Designing a minibinder against a bacterial AMP-binding enzyme C-terminal domain-containing protein

Target: MYTGDIGVVDEDGFLSIVDRKKDVIITGGFNVYPKEVDEVLYEHPKILEACTIGVPDDYRGETVKAYVVLKPGETVTAEEVIAFCREKLSPYKVPRQVAFISEMPKSAVGKILRRELRDMEMKRKSNASQGAEKTAAAAN

Starting binder: PREKLRRLLLEFERFFIRLAEKNPDDAAWIAYLRAIENRDIVEILEVFAKLVEENPEFEREYEEMKEKGEEVLEELRQ

Backbone model:
């Protein structure tokens, strides 16, 4: 596979395509772009920050998980966040999991670090496996 | 048997996505999400049955999902 070598010749177009390919979530054979989901999440009046990632899933390959930081003093359920997304996104793009965290992991320049979110997710799954139980995943 | 379950759950997810384009209510989504996460074939089929009552064009495909689900449930008992 060779297509999309550098992908930066037409900065806006190529750069955008390469970014989408690197970040794309493939769930059940569908392509979901995290930025599209994130843009919808930022429209929610109670959400301060959001970052969507693909996490490993036994039969989908990956599933869509949204990490959400709420505005101070706000409360919302995962089900309410999912319902908000349902009204704005095609069904296959809607997050299956939502996790609420107190702050986003960020680089020194303020960039949200998706890799650290994935590491957090891998730790959660490892702990749940040691508990050998039904995990009340972010869907709660 | 476990691989068969995984393939079934993928078929269920794809069928649900098509049903969900008919814009089911919040309760149906929540019930589906809980049932699929728990791999509860019976509950998933119950959600499908309710959605299909409102969308009869899916009746034949629902019967196929039901037959496959019952087959997997029988094999899991063995």

Every structure and every effect on binding described here comes from computational prediction, and none has been measured.

Q: Would I30→V, in the binder's second helix, tighten or loosen the grip on the target?

A: Neither, likely: predicted binding stays about the same. I30 rests against target E79, and valine, one carbon smaller, keeps that contact, so the extra carbon seems to add little. The starting design remains the reference, the best design so far.

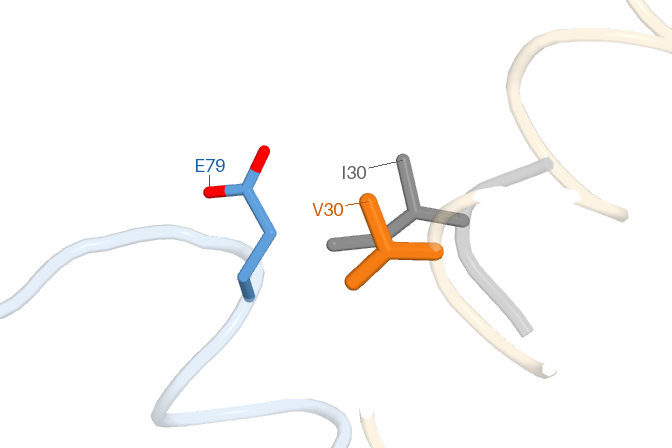
I30→V beside target E79, with the old side chain in gray, the new one in orange and target residues in blue. Each close-up shows one of several predicted models, with close polar atoms joined by dashes; only those that persist from model to model count as bonds in the text.

Q: Is E13→D, in the binder's first helix, tolerated without loss of affinity?

A: Yes, and predicted affinity even improves. E13 lies against target R60 and forms salt bridges with target R60 and R96. Aspartate keeps both bridges, gives up the packing on R60, and now both touches and hydrogen-bonds to target Y59. The shorter side chain probably holds its negative charge where it suits all three partners. This variant becomes the reference.

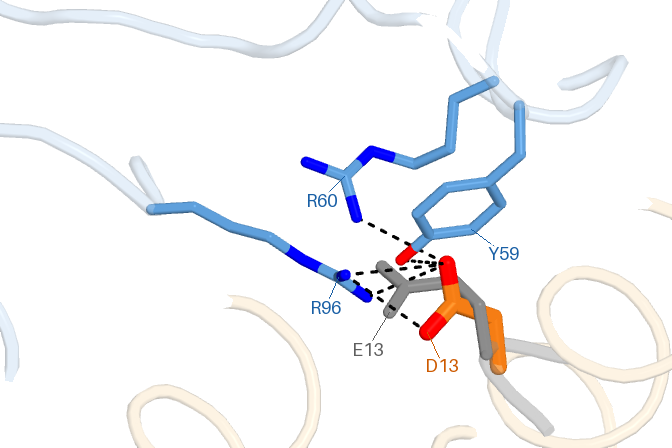
E13→D with target Y59, R60 and R96.

Q: Does binding get worse or better with the R6→W/I30→R variant?

A: Much worse, the prediction says. In the first helix, W6 keeps the arginine's contact with target Y59 and adds target D58, while R30 touches target E79 as isoleucine did. However, the binder shifts, and its L10 and D13 both lose hold of Y59. The bulky tryptophan may crowd that target loop, but this step cannot separate the two substitutions. Neither is kept.

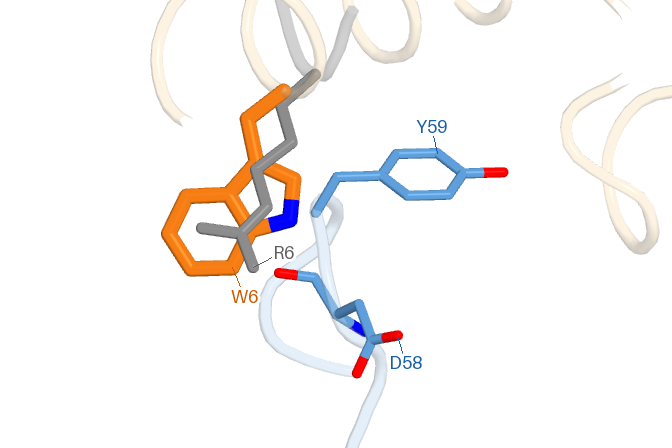
R6→W with target D58 and Y59.

Q: Would F48→Q, in the binder's third helix, tighten or loosen the grip?

A: Loosen it greatly, by prediction. F48 makes no lasting contact with the target, yet with glutamine there the binder has no reliable placement. Interface contacts do not explain this. Perhaps the phenylalanine helps hold the binder's helices together, a job a polar amide would do poorly. The reference keeps F48.

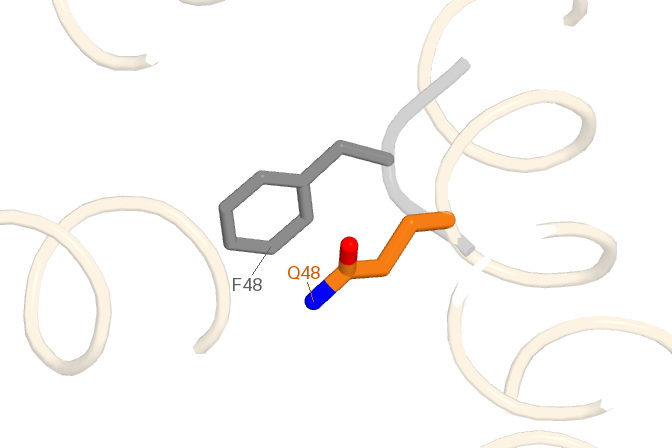
F48→Q laid onto the earlier design's pose, with no target residue near enough to draw.

Q: Is D13→G tolerated without loss of affinity?

A: No, predicted affinity falls sharply, and the binder's position becomes uncertain. Glycine has no side chain to pair with target R60 and R96 or to reach target Y59, and it also tends to destabilize helices. Since both glutamate and aspartate support a bound pose, the missing negative charge is a likely cause. D13 stays.

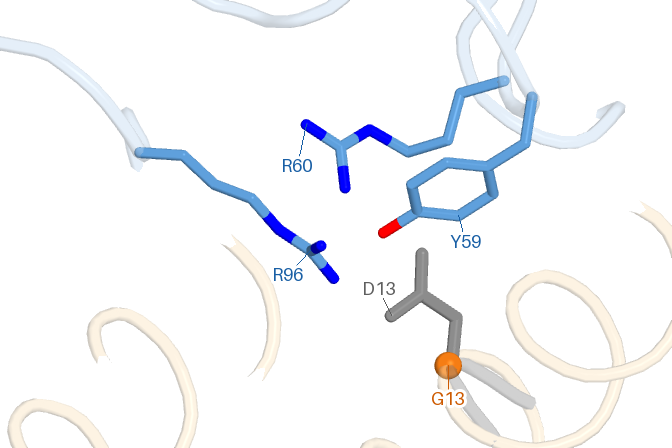
D13→G laid onto the earlier design's pose, with target Y59, R60 and R96.

Q: Does binding get worse or better with W29→F, in the binder's second helix?

A: Better, according to the prediction. W29 sits against target R86, P91 and V94, and phenylalanine keeps all three while adding target I82. Nearby, the binder's backbone hydrogen bond to R86 moves from P24 to A20 and N23, and binder D26 trades its salt bridge with R86 for contact with target A83. The smaller, wholly nonpolar ring appears to settle more snugly into this largely hydrophobic patch. This variant is the new reference.

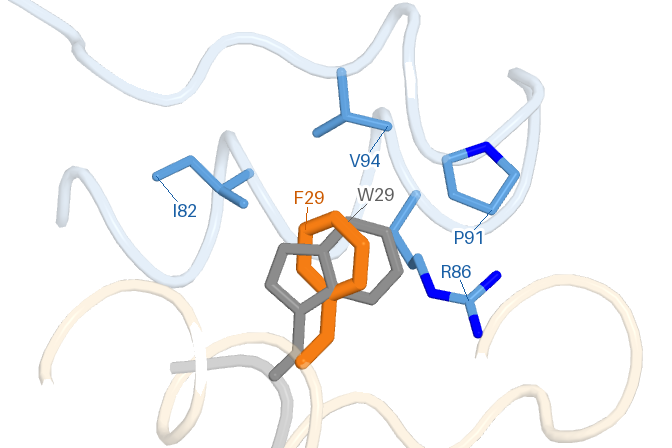
W29→F with target I82, R86, P91 and V94.

Q: Would Y32→E, also in the second helix, tighten or loosen the grip?

A: Loosen it a great deal, in the model, which finds no convincing bound arrangement. Y32 only grazes target R96. A glutamate might seem a natural partner for that arginine, but the tyrosine's ring may matter more, perhaps by supporting the binder's own packing. Its faint target contact hardly accounts for the loss. Y32 is retained.

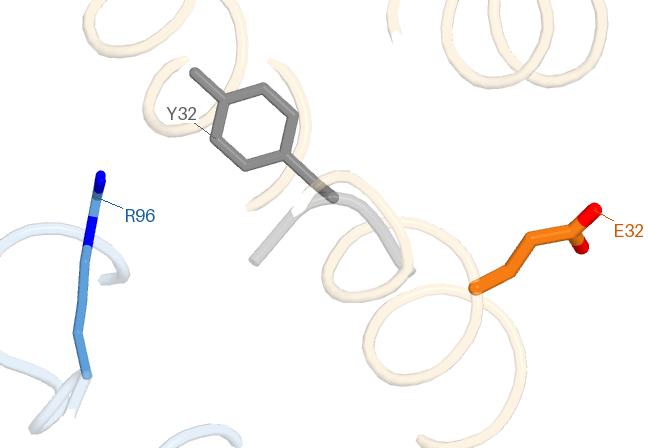
Y32→E laid onto the earlier design's pose, with target R96.

Q: Is D26→T/F29→Y tolerated without loss of affinity?

A: No, much of the predicted affinity is lost. In the reference, D26 touches target A83 near the like-charged target E87, and F29 nestles among target I82, R86, P91 and V94. The variant takes a different pose in which neither new residue keeps a stable contact. Tyrosine's hydroxyl may be hard to bury in that patch, though the threonine could also contribute. Both are discarded.

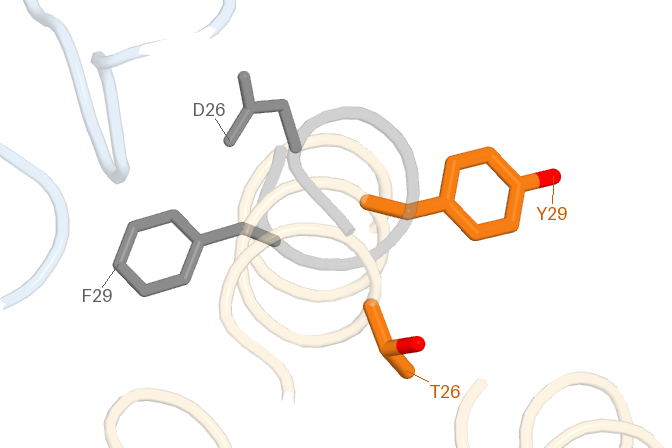
D26→T/F29→Y with the old binder laid onto the new pose and no target residue near enough to draw.

Q: Does binding get worse or better with the I30→L variant?

A: Most likely neither, as the prediction scarcely moves. I30 now touches target I82 as well as E79, and leucine does the same. With valine also tolerated earlier, this position seems to accept several aliphatic shapes. The reference is unchanged.

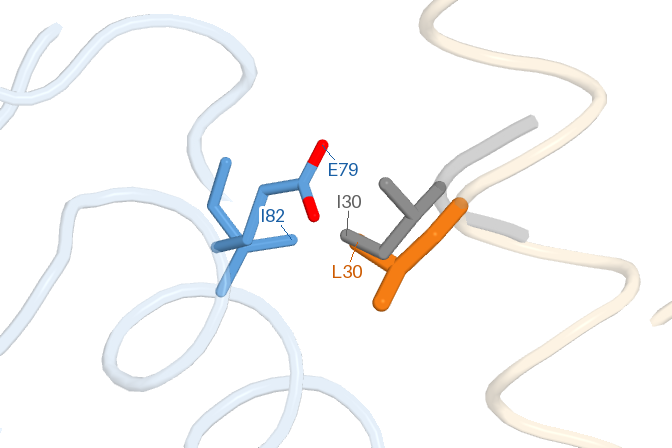
I30→L with target E79 and I82.

Q: Would A20→M/R39→T tighten or loosen the grip?

A: Loosen it severely, the model suggests, leaving no trustworthy pose. A20, in the first helix, lies against target P91 and hydrogen-bonds to target R86 through its backbone. R39, in a binder loop, forms a salt bridge with target D58 and leans on target Y59. Methionine may be too large for the first site, and threonine cannot supply the charge at the second. Either could be responsible, and neither is carried forward.

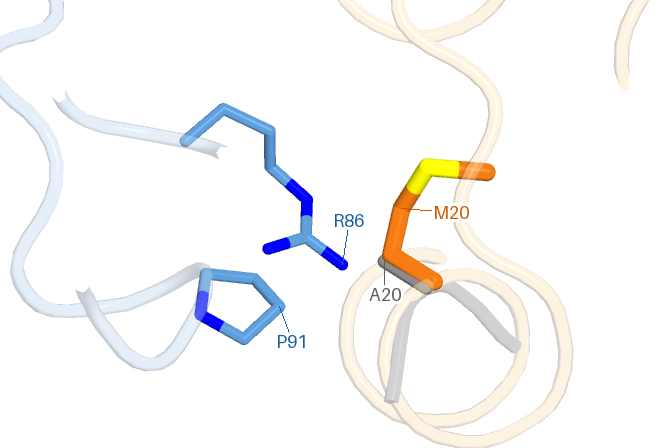
A20→M with target R86 and P91.

Q: Is D26→E/L33→S tolerated without loss of affinity?

A: No, predicted affinity drops steeply, and the binder cannot be placed with confidence. Glutamate preserves the negative charge that D26 holds near target E87. Serine removes the leucine with which the second helix presses on target I82 and R96. Losing that hydrophobic bulk is a plausible cause, but neither substitution is tested alone. The reference stands.

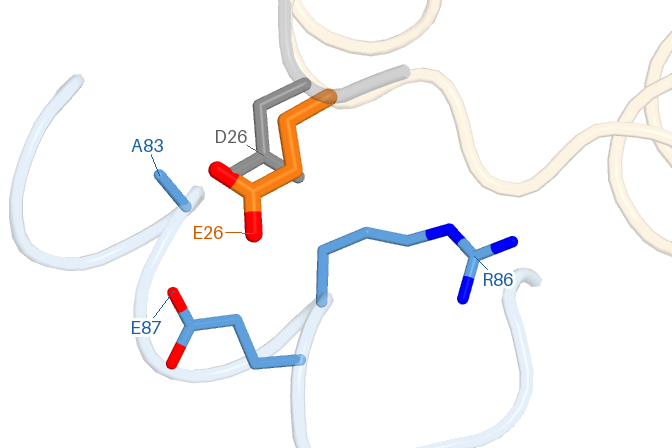
D26→E with target A83, R86 and E87.

Q: Does binding get worse or better with F48→Q, now that the reference carries F29?

A: Far worse in the prediction, as before. F48 still has no regular partner on the target, and the glutamine variant again lacks a dependable pose. Improving the interface does not rescue this substitution, which fits a role for F48 within the binder's fold. It is rejected again.

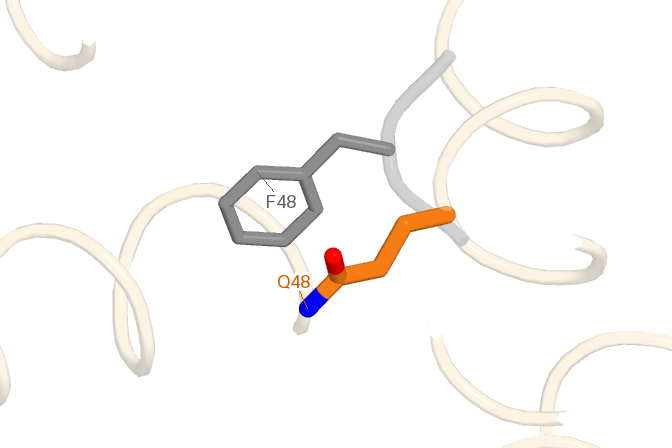
F48→Q laid onto the earlier design's pose, with no target residue within drawing range.

Q: Would F29→L/L33→I tighten or loosen the grip?

A: Loosen it, as modelled. L29 still reaches target I82 and R86 but loses target P91 and V94, while I33 keeps the leucine's contacts with target I82 and R96. Binder E21 gains a hydrogen bond to target S90, and binder N23 loses its backbone bond to R86. The contacts suggest that leucine covers less of the patch than a ring does, although I33 may share the blame. F29 and L33 stay.

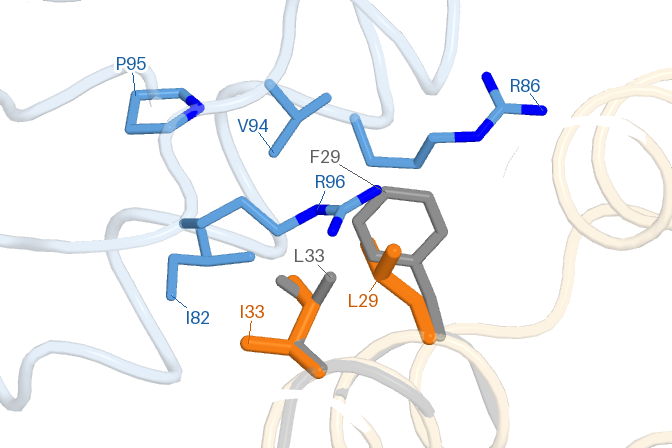
F29→L/L33→I with the old binder laid onto the new pose, showing target I82, R86, V94, P95 and R96.

Q: Is F12→M, in the first helix, tolerated without loss of affinity?

A: Yes, with predicted affinity about unchanged. Neither side chain engages the target steadily. Elsewhere, binder R14 gains a hydrogen bond to the backbone of target G28, and binder I17 meets target P91. Meanwhile the binder loses L10's contact and D13's hydrogen bond with target Y59, along with D26's contact with target A83. These changes apparently balance out, and the reference keeps F12.

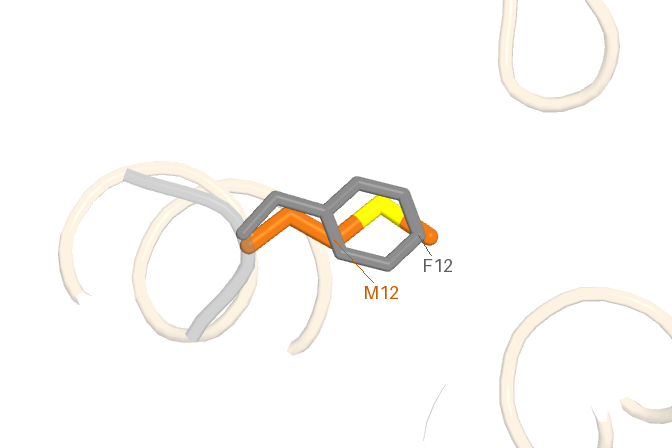
F12→M, with no target residue near enough to draw.

Q: Does binding get worse or better with the E21→R/D25→E variant?

A: Much worse, by prediction. R21, in the first helix, touches target P91 just as glutamate did, and position 25, in the following loop, has no firm target contact either way. Binder P24 regains its backbone bond to target R86, while binder R39 slips off target Y59. These modest changes do not explain so large a loss. Reversing the charge at 21 might be unfavorable near an arginine-rich surface, but that is a guess. Neither substitution is adopted.

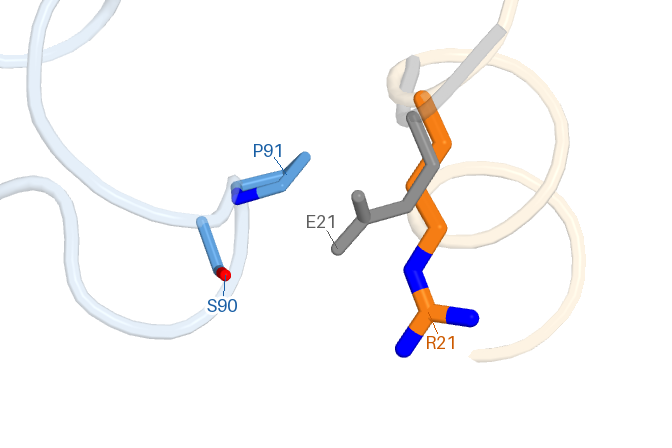
E21→R with target S90 and P91.

Q: Would E3→P/I30→L tighten or loosen the grip?

A: Tighten it, the model predicts. Position 3, at the start of the first helix, has no consistent target contact before or after. L30 touches target E79 and I82 as isoleucine did, and binder D26 leaves target A83. The contacts offer no clear reason for the gain. Because I30→L alone made little difference to this same reference, the benefit probably comes from the proline or from the pairing. Proline often suits a helix's first turn and may steady it. Both substitutions enter the reference.

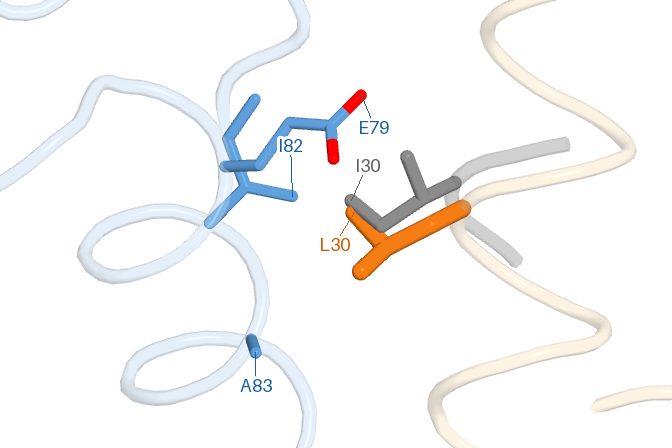
I30→L with target E79, I82 and A83.

Q: Is D26→T tolerated without loss of affinity?

A: Yes, predicted affinity is essentially unchanged. D26 lies against the like-charged target E87, whereas neutral threonine rests on target A83. Binder R6 gains a hydrogen bond to the backbone of target D58, binder I17 reaches target P91, and binder D13 loses its hydrogen bond to target Y59. Removing the apparent repulsion brings no net gain, so D26 stays. This tolerance also points to F29→Y as the likelier trouble in the earlier pair, though the reference has since changed.

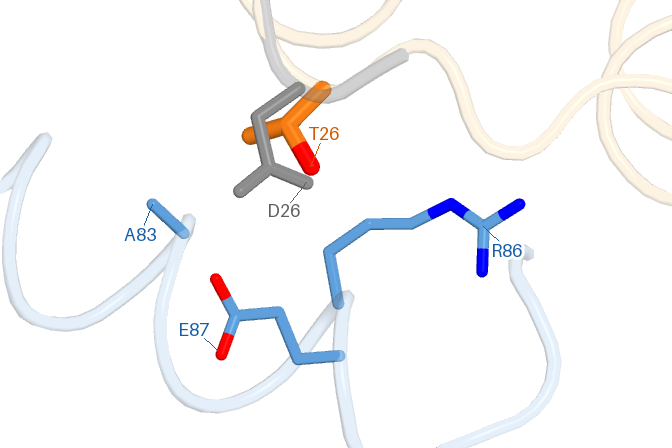
D26→T with target A83, R86 and E87.

Q: Does binding get worse or better with the A20→F variant?

A: Worse, in the prediction. Phenylalanine keeps the contact with target P91 and lies against target R86, but the backbone hydrogen bonds from binder positions 20 and 23 to R86 disappear. Binder D26 now touches that arginine and forms a salt bridge with it, while binder L33 loses target I82. A large side chain probably prevents the close approach that alanine allows, which would also fit the earlier result with methionine. A20 is kept.

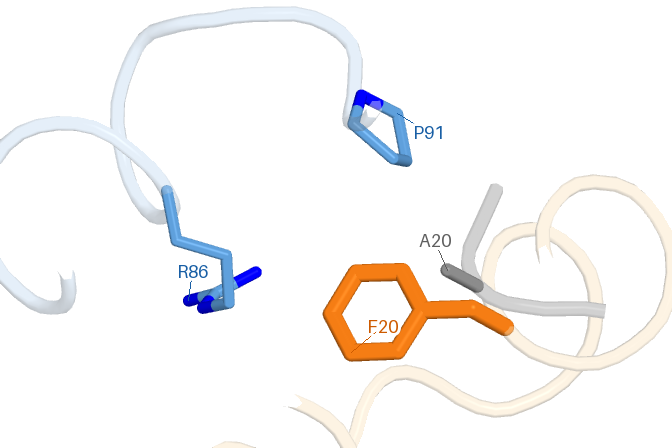
A20→F with target R86 and P91.

The best design overall carries E3→P/E13→D/W29→F/I30→L. It is predicted to bind far better than the starting design, with a confidently modelled interface.

Final binder: PRPKLRRLLLEFDRFFIRLAEKNPDDAAFLAYLRAIENRDIVEILEVFAKLVEENPEFEREYEEMKEKGEEVLEELRQ

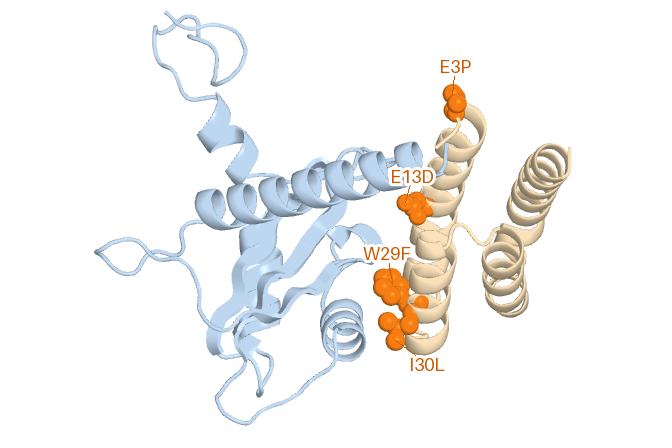
The whole final complex, with the target in pale blue, the binder in pale orange and the side chains that differ from the start as orange spheres.

The predictions favor a binder with an acid at position 13, preferably aspartate, paired with target R60 and R96. They also favor phenylalanine at 29, against target I82, R86, P91 and V94. Beside it, leucine at 33 covers target I82 and R96, and a small residue at 20 seems to let the binder's backbone bond to target R86.

Around these, the best design surrounds target Y59 with binder R6, L9, L10, I36 and R39, and sets binder I17 against target F30 and Y92. Binder R39 and R34 pair with target D58 and E79, respectively. Most of these supporting contacts are not tested individually. Position 30 accepts isoleucine, leucine or valine, position 26 accepts aspartate or threonine, and proline at 3 appears helpful alongside L30.

The predictions argue against glycine at 13, bulk at 20, and polar replacements such as glutamate for Y32 or glutamine for F48, even though those two residues have little or no contact with the target. Tyrosine or leucine at 29, serine at 33, tryptophan at 6, arginine at 21 or 30 and threonine at 39 also call for caution, although each fares poorly only as part of a pair.